# Editing a nanobody against a Bradyrhizobium DUF6894 protein

The target is a DUF6894 domain-containing protein from Bradyrhizobium.

Target sequence: MPYYSFDLVVGEEFKNQGGIILEDIEVASDRAVQLATELSQVKPELQSKGCAVRVTDRDHKEVYRTPLDPVPAWRR

Starting nanobody, numbered sequentially: QLQLVESGGGLVQAGGSMRLSCAASGTIDLYSMGWHRQAPGKQRELVAKIDSGGTEYDDSVKGRFTISRDNTKNTVYLQMNSLKVEDTAVYYCAATFTFLPDFYYWGQGTQVTVSS

Modelled complex:
């Protein structure tokens, strides 16, 4: 079962949140969007800094990235 | 806006056992989850925490308390065995982002009273 790790991207730095086993990249990508939305709600100032949430696999390869910009309800 | 609700507290005799539950309103699998306690007139202190890296316990509860979680139910547990009067406190469930350790979601707390 695939392992995915999640980082907050701040400029050139990566701050690891941790990782979990998920069914596939589509589930991991959805979780990354959810995490980005949650971060944007509690730390709105991160949106203006070009921050993102990225997903890496067990080989540390980036497989997905989403910005912290809030996702409008009509885009869900 | 993760919401946390503790349950399972109450009155128990010293030497007894009790299990606390913390139900979350959303997905908790990426959060660092923990239990804190605050006795009357004392500062709130970390009792146990669980994240993707494992578990950590305060020395005063090692071997007696066990933290666990069920990510499919978005629930965190604290199993408390061999309870002592000194364990009497309000127990709070907490969640934080590993990369934002200064921000916490807190529950309302559940009272645990250990009588001799």
């Amino acid at each position: 079962m695939p392992y995915y790790s999640f980082d907050l991207v701040v400029g050139e730095e990566f701050k690891n949140q941790g990782g979990i086993i998920l069914e596939d990249i589509e589930v991991a990508s959805d979780r990354a969007v959810q995490l980005a939305t949650e971060l944007s709600q509690v730390k709105p100032e991160l949106q203006s800094k070009g921050c993102a949430v990225r997903v890496t696999d067990r080989d540390h390869k980036e497989v997905y990235r989403t910005p912290l910009d809030p996702v409008p309800a009509w885009r869900r | 806006q993760l919401q946390l609700v503790e349950s399972g507290g109450g009155l128990v005799q010293a030497g007894g056992s009790m299990r606390l539950s913390c139900a979350a309103s959303g997905t908790i699998d990426l959060y660092s989850m923990g239990w804190h306690r605050q006795a009357p007139g004392k500062q709130r202190e970390l009792v146990a925490k669980i994240d993707s890296g494992g578990t950590e316990y305060d020395d005063s509860v090692k071997g007696r308390f066990t933290i666990s979680r069920d990510n499919t139910k978005n629930t965190v547990y604290l199993q408390m065995n061999s309870l002592k009067v000194e364990d009497t406190a309000v127990y709070y469930c907490a969640a934080t982002f590993t990369f934002l350790p200064d921000f916490y979601y807190w529950g309302q707390g559940t009272q645990v009273t250990v009588s001799s």

Every structure and binding effect described here is a computational prediction, not a measurement.

## Round 1

Do S52D and F97E together weaken the binder's interaction with the target?

Prediction: Yes, they weaken it greatly, so neither is kept.

Binder S52, in CDR2, only grazes the target, but F97, in CDR3, lies against target Q17, L35, E38, L39 and V42. The variant has no reliable bound structure. A carboxylate probably suits neither those hydrophobic residues nor the negative E38, though either edit could contribute.

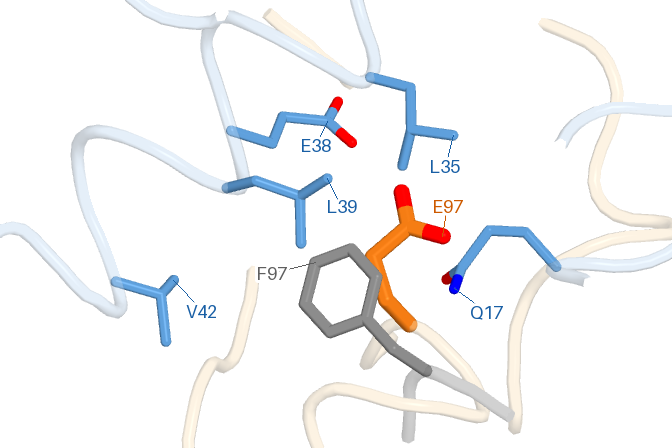
F97E beside target Q17, L35, E38, L39 and V42, with the old side chain gray, the new one orange and the target's residues blue. Dashes in these pictures mark polar contacts in a single prediction; the text goes by what most predictions agree on, which may be fewer bonds.

## Round 2

Is the variant with F97L and T98S an improvement over the starting design?

Prediction: No, it is on par, and the starting design stays.

The smaller leucine touches only target Q17 and L35, while binder L100 picks up target V42. Serine keeps threonine's hydroxyl and hydrogen-bonds to target Q17 and the backbone of N16. These gains and losses may roughly cancel.

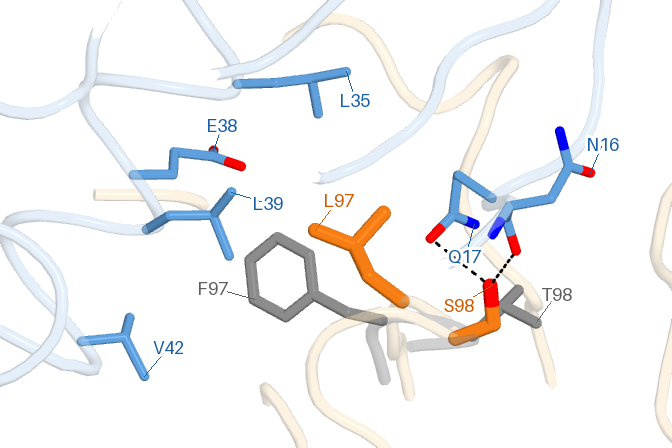
F97L and T98S beside target N16, Q17, L35, E38, L39 and V42.

## Round 3

What is the expected effect of F97L with F99L on binding?

Prediction: They are expected to enhance it greatly, and both are carried forward.

At binder position 99, leucine preserves phenylalanine's contacts with target L8, K15, Q17 and L39 and adds N16 and L35. It may fit better between the target's strand and helix than a flat ring does. Binder L97 touches just target Q17 and E38. Elsewhere, binder Y105 gains a hydrogen bond to target E38, and binder D29 takes over from L30 in packing against target R31. This round alone cannot divide the credit.

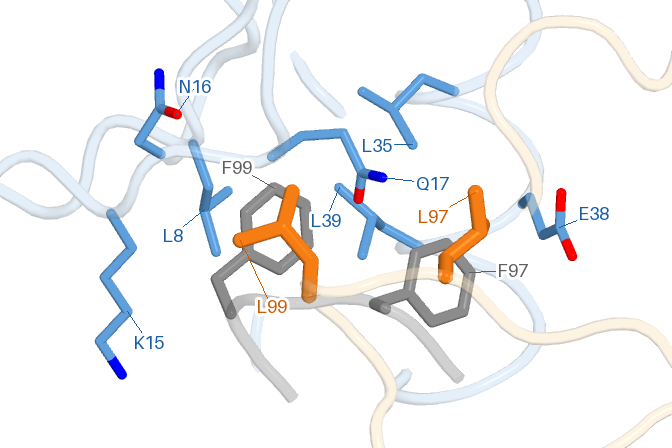
F99L and F97L among target L8, K15, N16, Q17, L35, E38 and L39.

## Round 4

Does the Y31R variant gain or lose affinity compared with the best design so far?

Prediction: It gains affinity, and Y31R joins F97L and F99L.

Binder Y31, in CDR1, touches and hydrogen-bonds to E38 on the target's helix. Arginine forms a salt bridge there instead, and pairing opposite charges plausibly explains the gain. Binder T27 also acquires a hydrogen bond to target Q34. Note that each chain now has its own R31.

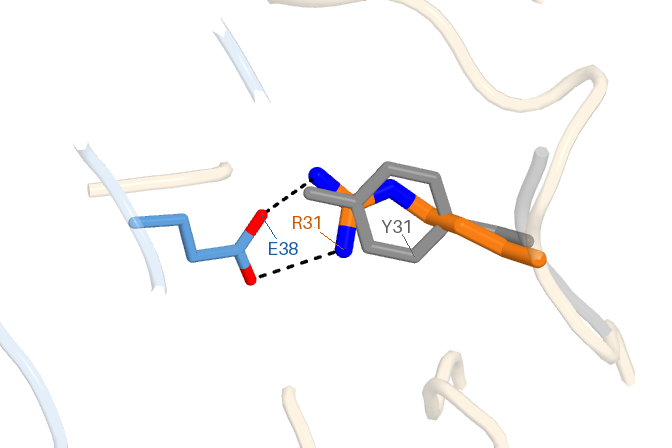
Y31R beside target E38.

## Round 5

Does L100E weaken the interaction?

Prediction: Yes, severely, so L100 stays.

Binder L100 rests against target L39, V42 and K43. Glutamate forms salt bridges with target K15 and K43 and reaches L8, but it leaves V42, the binder shifts, and the hydrogen bond to target Q34 disappears. Salt bridges to flexible lysines may not repay the cost of putting a charge beside hydrophobic side chains.

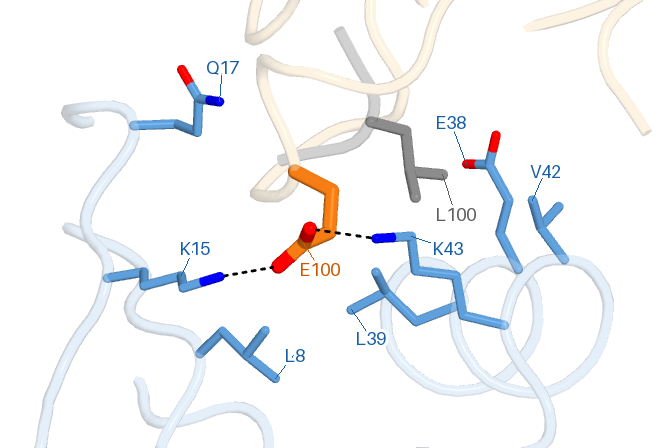
L100E with target L8, K15, L39, V42 and K43.

## Round 6

Is the D29E variant an improvement over the best design so far?

Prediction: No, it is a large step backward and is set aside.

Binder D29 contacts target I20 and forms a salt bridge with target R31. Glutamate has the same charge yet keeps only I20, and hydrogen bonds to target Q34 and the Q17 backbone also go. One extra methylene apparently puts the carboxylate out of register.

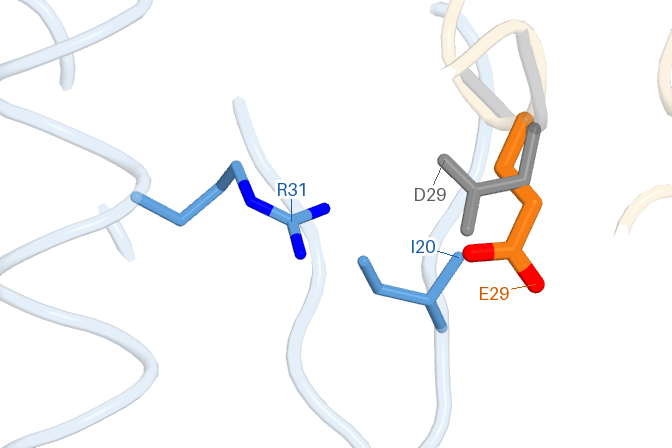
D29E beside target I20 and R31, with the old binder laid onto the new pose.

## Round 7

What should we expect D29N with T98F to do to binding?

Prediction: They are expected to diminish it sharply, and both are dropped.

The variant cannot be placed confidently on the target. Asparagine lacks the charge that pairs with target R31, and phenylalanine replaces a small polar residue that hydrogen-bonds to target Q17. Either change could be responsible.

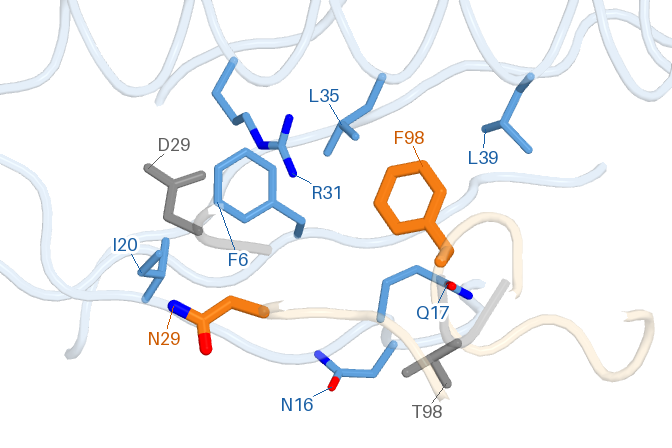
T98F and D29N with target N16, Q17, I20, R31, L35 and L39.

## Round 8

Does the D102G variant gain or lose affinity?

Prediction: It loses a great deal, so D102 is retained.

Neither residue at this CDR3 position touches the target consistently, so direct contacts do not explain the loss. Yet the binder moves, losing hydrogen bonds from its T27 and L30 to target Q34 and Q17. Glycine's flexibility may unsettle the loop.

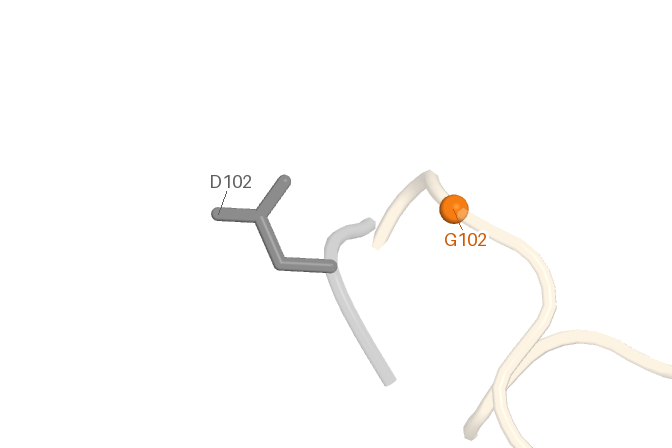
D102G, with the old binder laid onto the new pose and no target residue near enough to draw.

## Round 9

Do D29W and L30N weaken the interaction?

Prediction: Yes, considerably, and neither is adopted.

No dependable bound arrangement emerges. Tryptophan cannot form the salt bridge to target R31, while asparagine puts a polar amide where binder L30 meets hydrophobic target F6 and I20. Both are plausible costs.

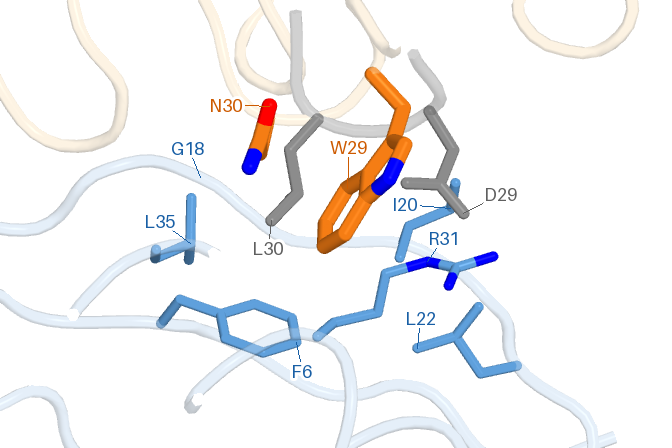
D29W and L30N near target F6, G18, I20, L22, R31 and L35.

## Round 10

Does combining D29Y and L97R improve on the best design so far?

Prediction: No, it is a major step backward, and the pair is discarded.

How this variant sits is uncertain. Tyrosine removes the charge facing target R31, and arginine brings a long, charged side chain to where binder L97 touches target Q17. Their effects cannot be separated here.

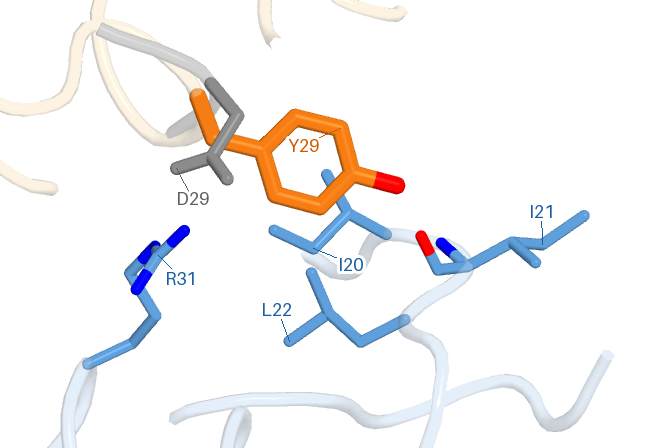
D29Y near target I20, I21, L22 and R31, with the variant laid onto the earlier design's pose.

## Round 11

In short, what is the expected effect of F103P?

Prediction: It is expected to diminish binding greatly, so F103 remains.

Binder F103 leans on target V42, whereas proline makes no lasting contact. The binder repositions, and although its L97 takes up V42, its T27 and L30 lose their hydrogen bonds to the target. Besides removing the aromatic ring, proline restricts the backbone and may distort CDR3.

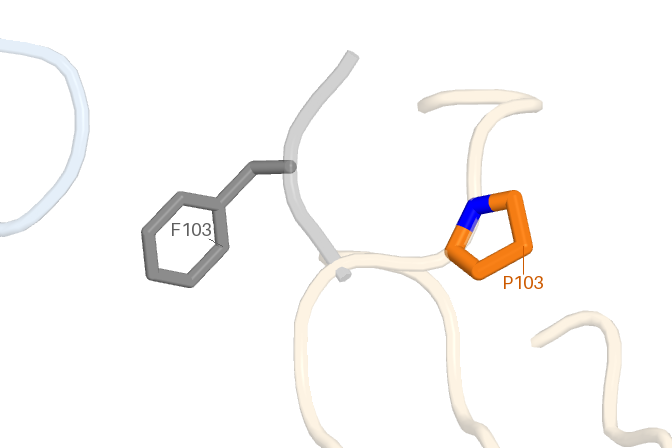
F103P, with the old binder laid onto the new pose and no target residue close enough to show.

## Round 12

Does the L99F variant gain or lose affinity against the best design so far?

Prediction: It loses affinity, and L99 is kept.

Phenylalanine reaches target F6, D7, L35 and V53 but gives up K15 and N16. Binder T27 loses its hydrogen bond to target Q34, and binder D29 its packing against target R31. The ring seems to be accommodated at CDR1's expense. This lone reversal suggests that F99L contributes to the gain in round 3.

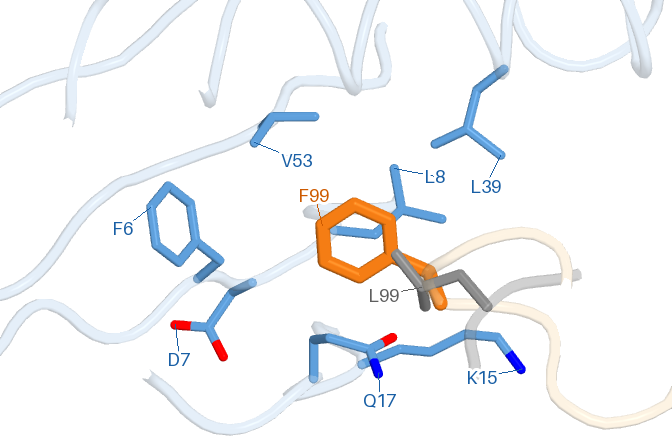
L99F among target F6, D7, L8, K15, Q17, L39 and V53.

## Round 13

Does T98F alone weaken the interaction?

Prediction: Yes, by a wide margin, so T98 stays.

Binder T98 holds target Q17 through hydrogen bonds involving both backbones. Phenylalanine loses these and lies against target L35, E38 and L39 as the binder shifts. Binder L30 loses its bond to Q17 too. New packing on the helix apparently cannot replace this polar attachment to the strand.

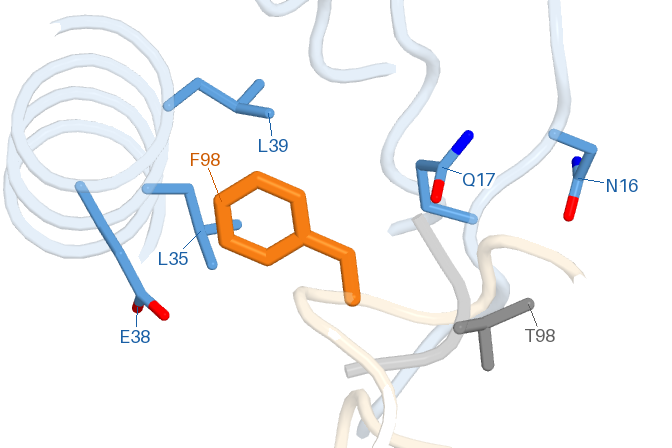
T98F with target N16, Q17, L35, E38 and L39.

## Round 14

Is the variant with D29E and L100Y an improvement?

Prediction: No, it falls far behind and is not carried forward.

Glutamate again misses the salt bridge to target R31. Tyrosine keeps target K43 but trades L39 and V42 for L46, and the binder settles differently. Since D29E is very costly alone, tyrosine's own effect remains unclear.

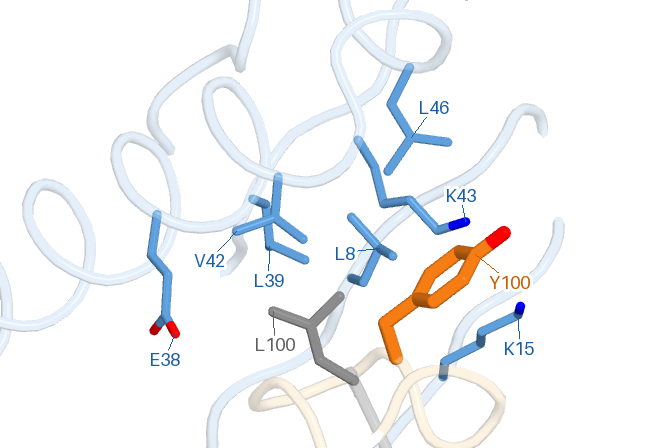
L100Y near target L39, V42, K43 and L46.

## Round 15

What effect should D29Y with L30M have on binding?

Prediction: They are expected to diminish it strongly, and neither is kept.

No convincing complex is modelled. Methionine is still hydrophobic and might suit target F6 and I20, so losing the charge opposite target R31 is the likelier cause, though L30M is not tested alone.

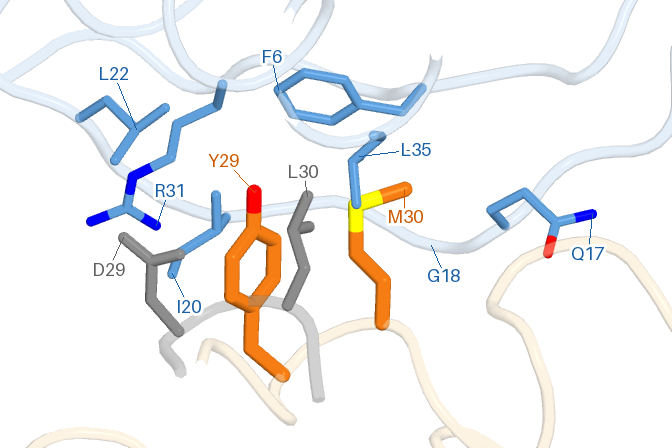
L30M and D29Y with target F6, Q17, I20, L22 and R31.

## Round 16

Does the D29F variant gain or lose affinity?

Prediction: It loses affinity heavily, and D29 stays.

This single edit leaves the binder without a trustworthy placement. Phenylalanine could in principle touch target I20, as aspartate does, but cannot form a salt bridge with target R31. Together with D29E, this suggests that both charge and length matter.

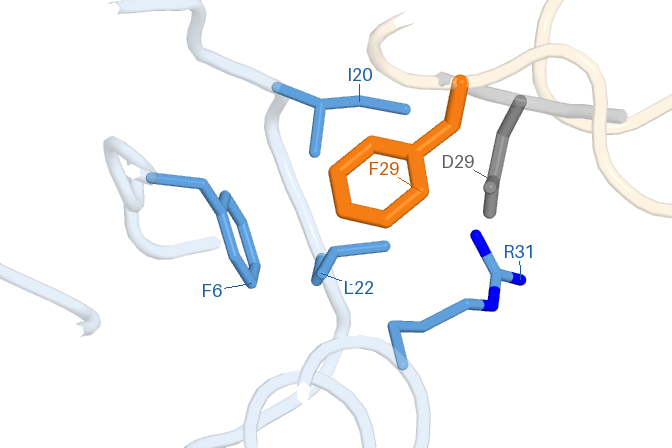
D29F beside target F6, I20, L22 and R31.

## What does this target want from a binder?

The best design overall comes from round 4 and carries Y31R, F97L and F99L. It is predicted to bind far better than the start, with moderate confidence in its interface.

Final sequence: QLQLVESGGGLVQAGGSMRLSCAASGTIDLRSMGWHRQAPGKQRELVAKIDSGGTEYDDSVKGRFTISRDNTKNTVYLQMNSLKVEDTAVYYCAATLTLLPDFYYWGQGTQVTVSS

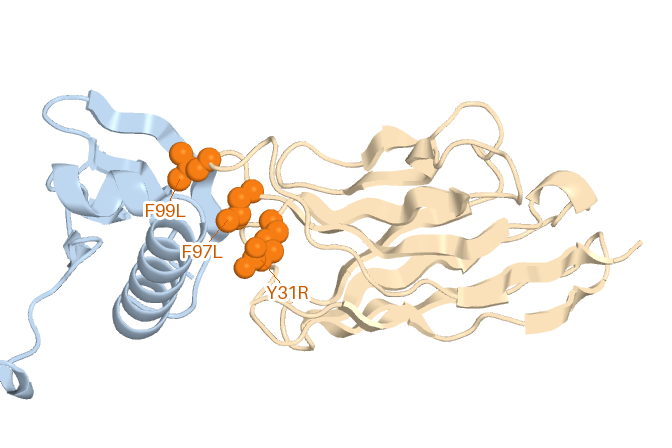
The final complex, with the target pale blue, the binder pale orange and the side chains that differ from the start as orange spheres.

In CDR1, the predictions favor two charge pairs: a short aspartate at binder position 29 facing target R31, and arginine at binder position 31 facing target E38. Between them, binder L30 covers hydrophobic target F6 and I20.

In CDR3, they favor a small hydroxyl residue at 98 for target Q17, leucine over phenylalanine at 99 near target L8 and L39, and hydrophobic L100 and F103 against target V42. Leucine serves at 97, though its own benefit is never isolated.

The predictions argue against lengthening or neutralizing binder D29, placing a ring at 98 or an acid at 100, and introducing glycine at 102 or proline at 103. Here, new contacts do not make up for disturbing the hydrogen bonds and salt bridges already in place.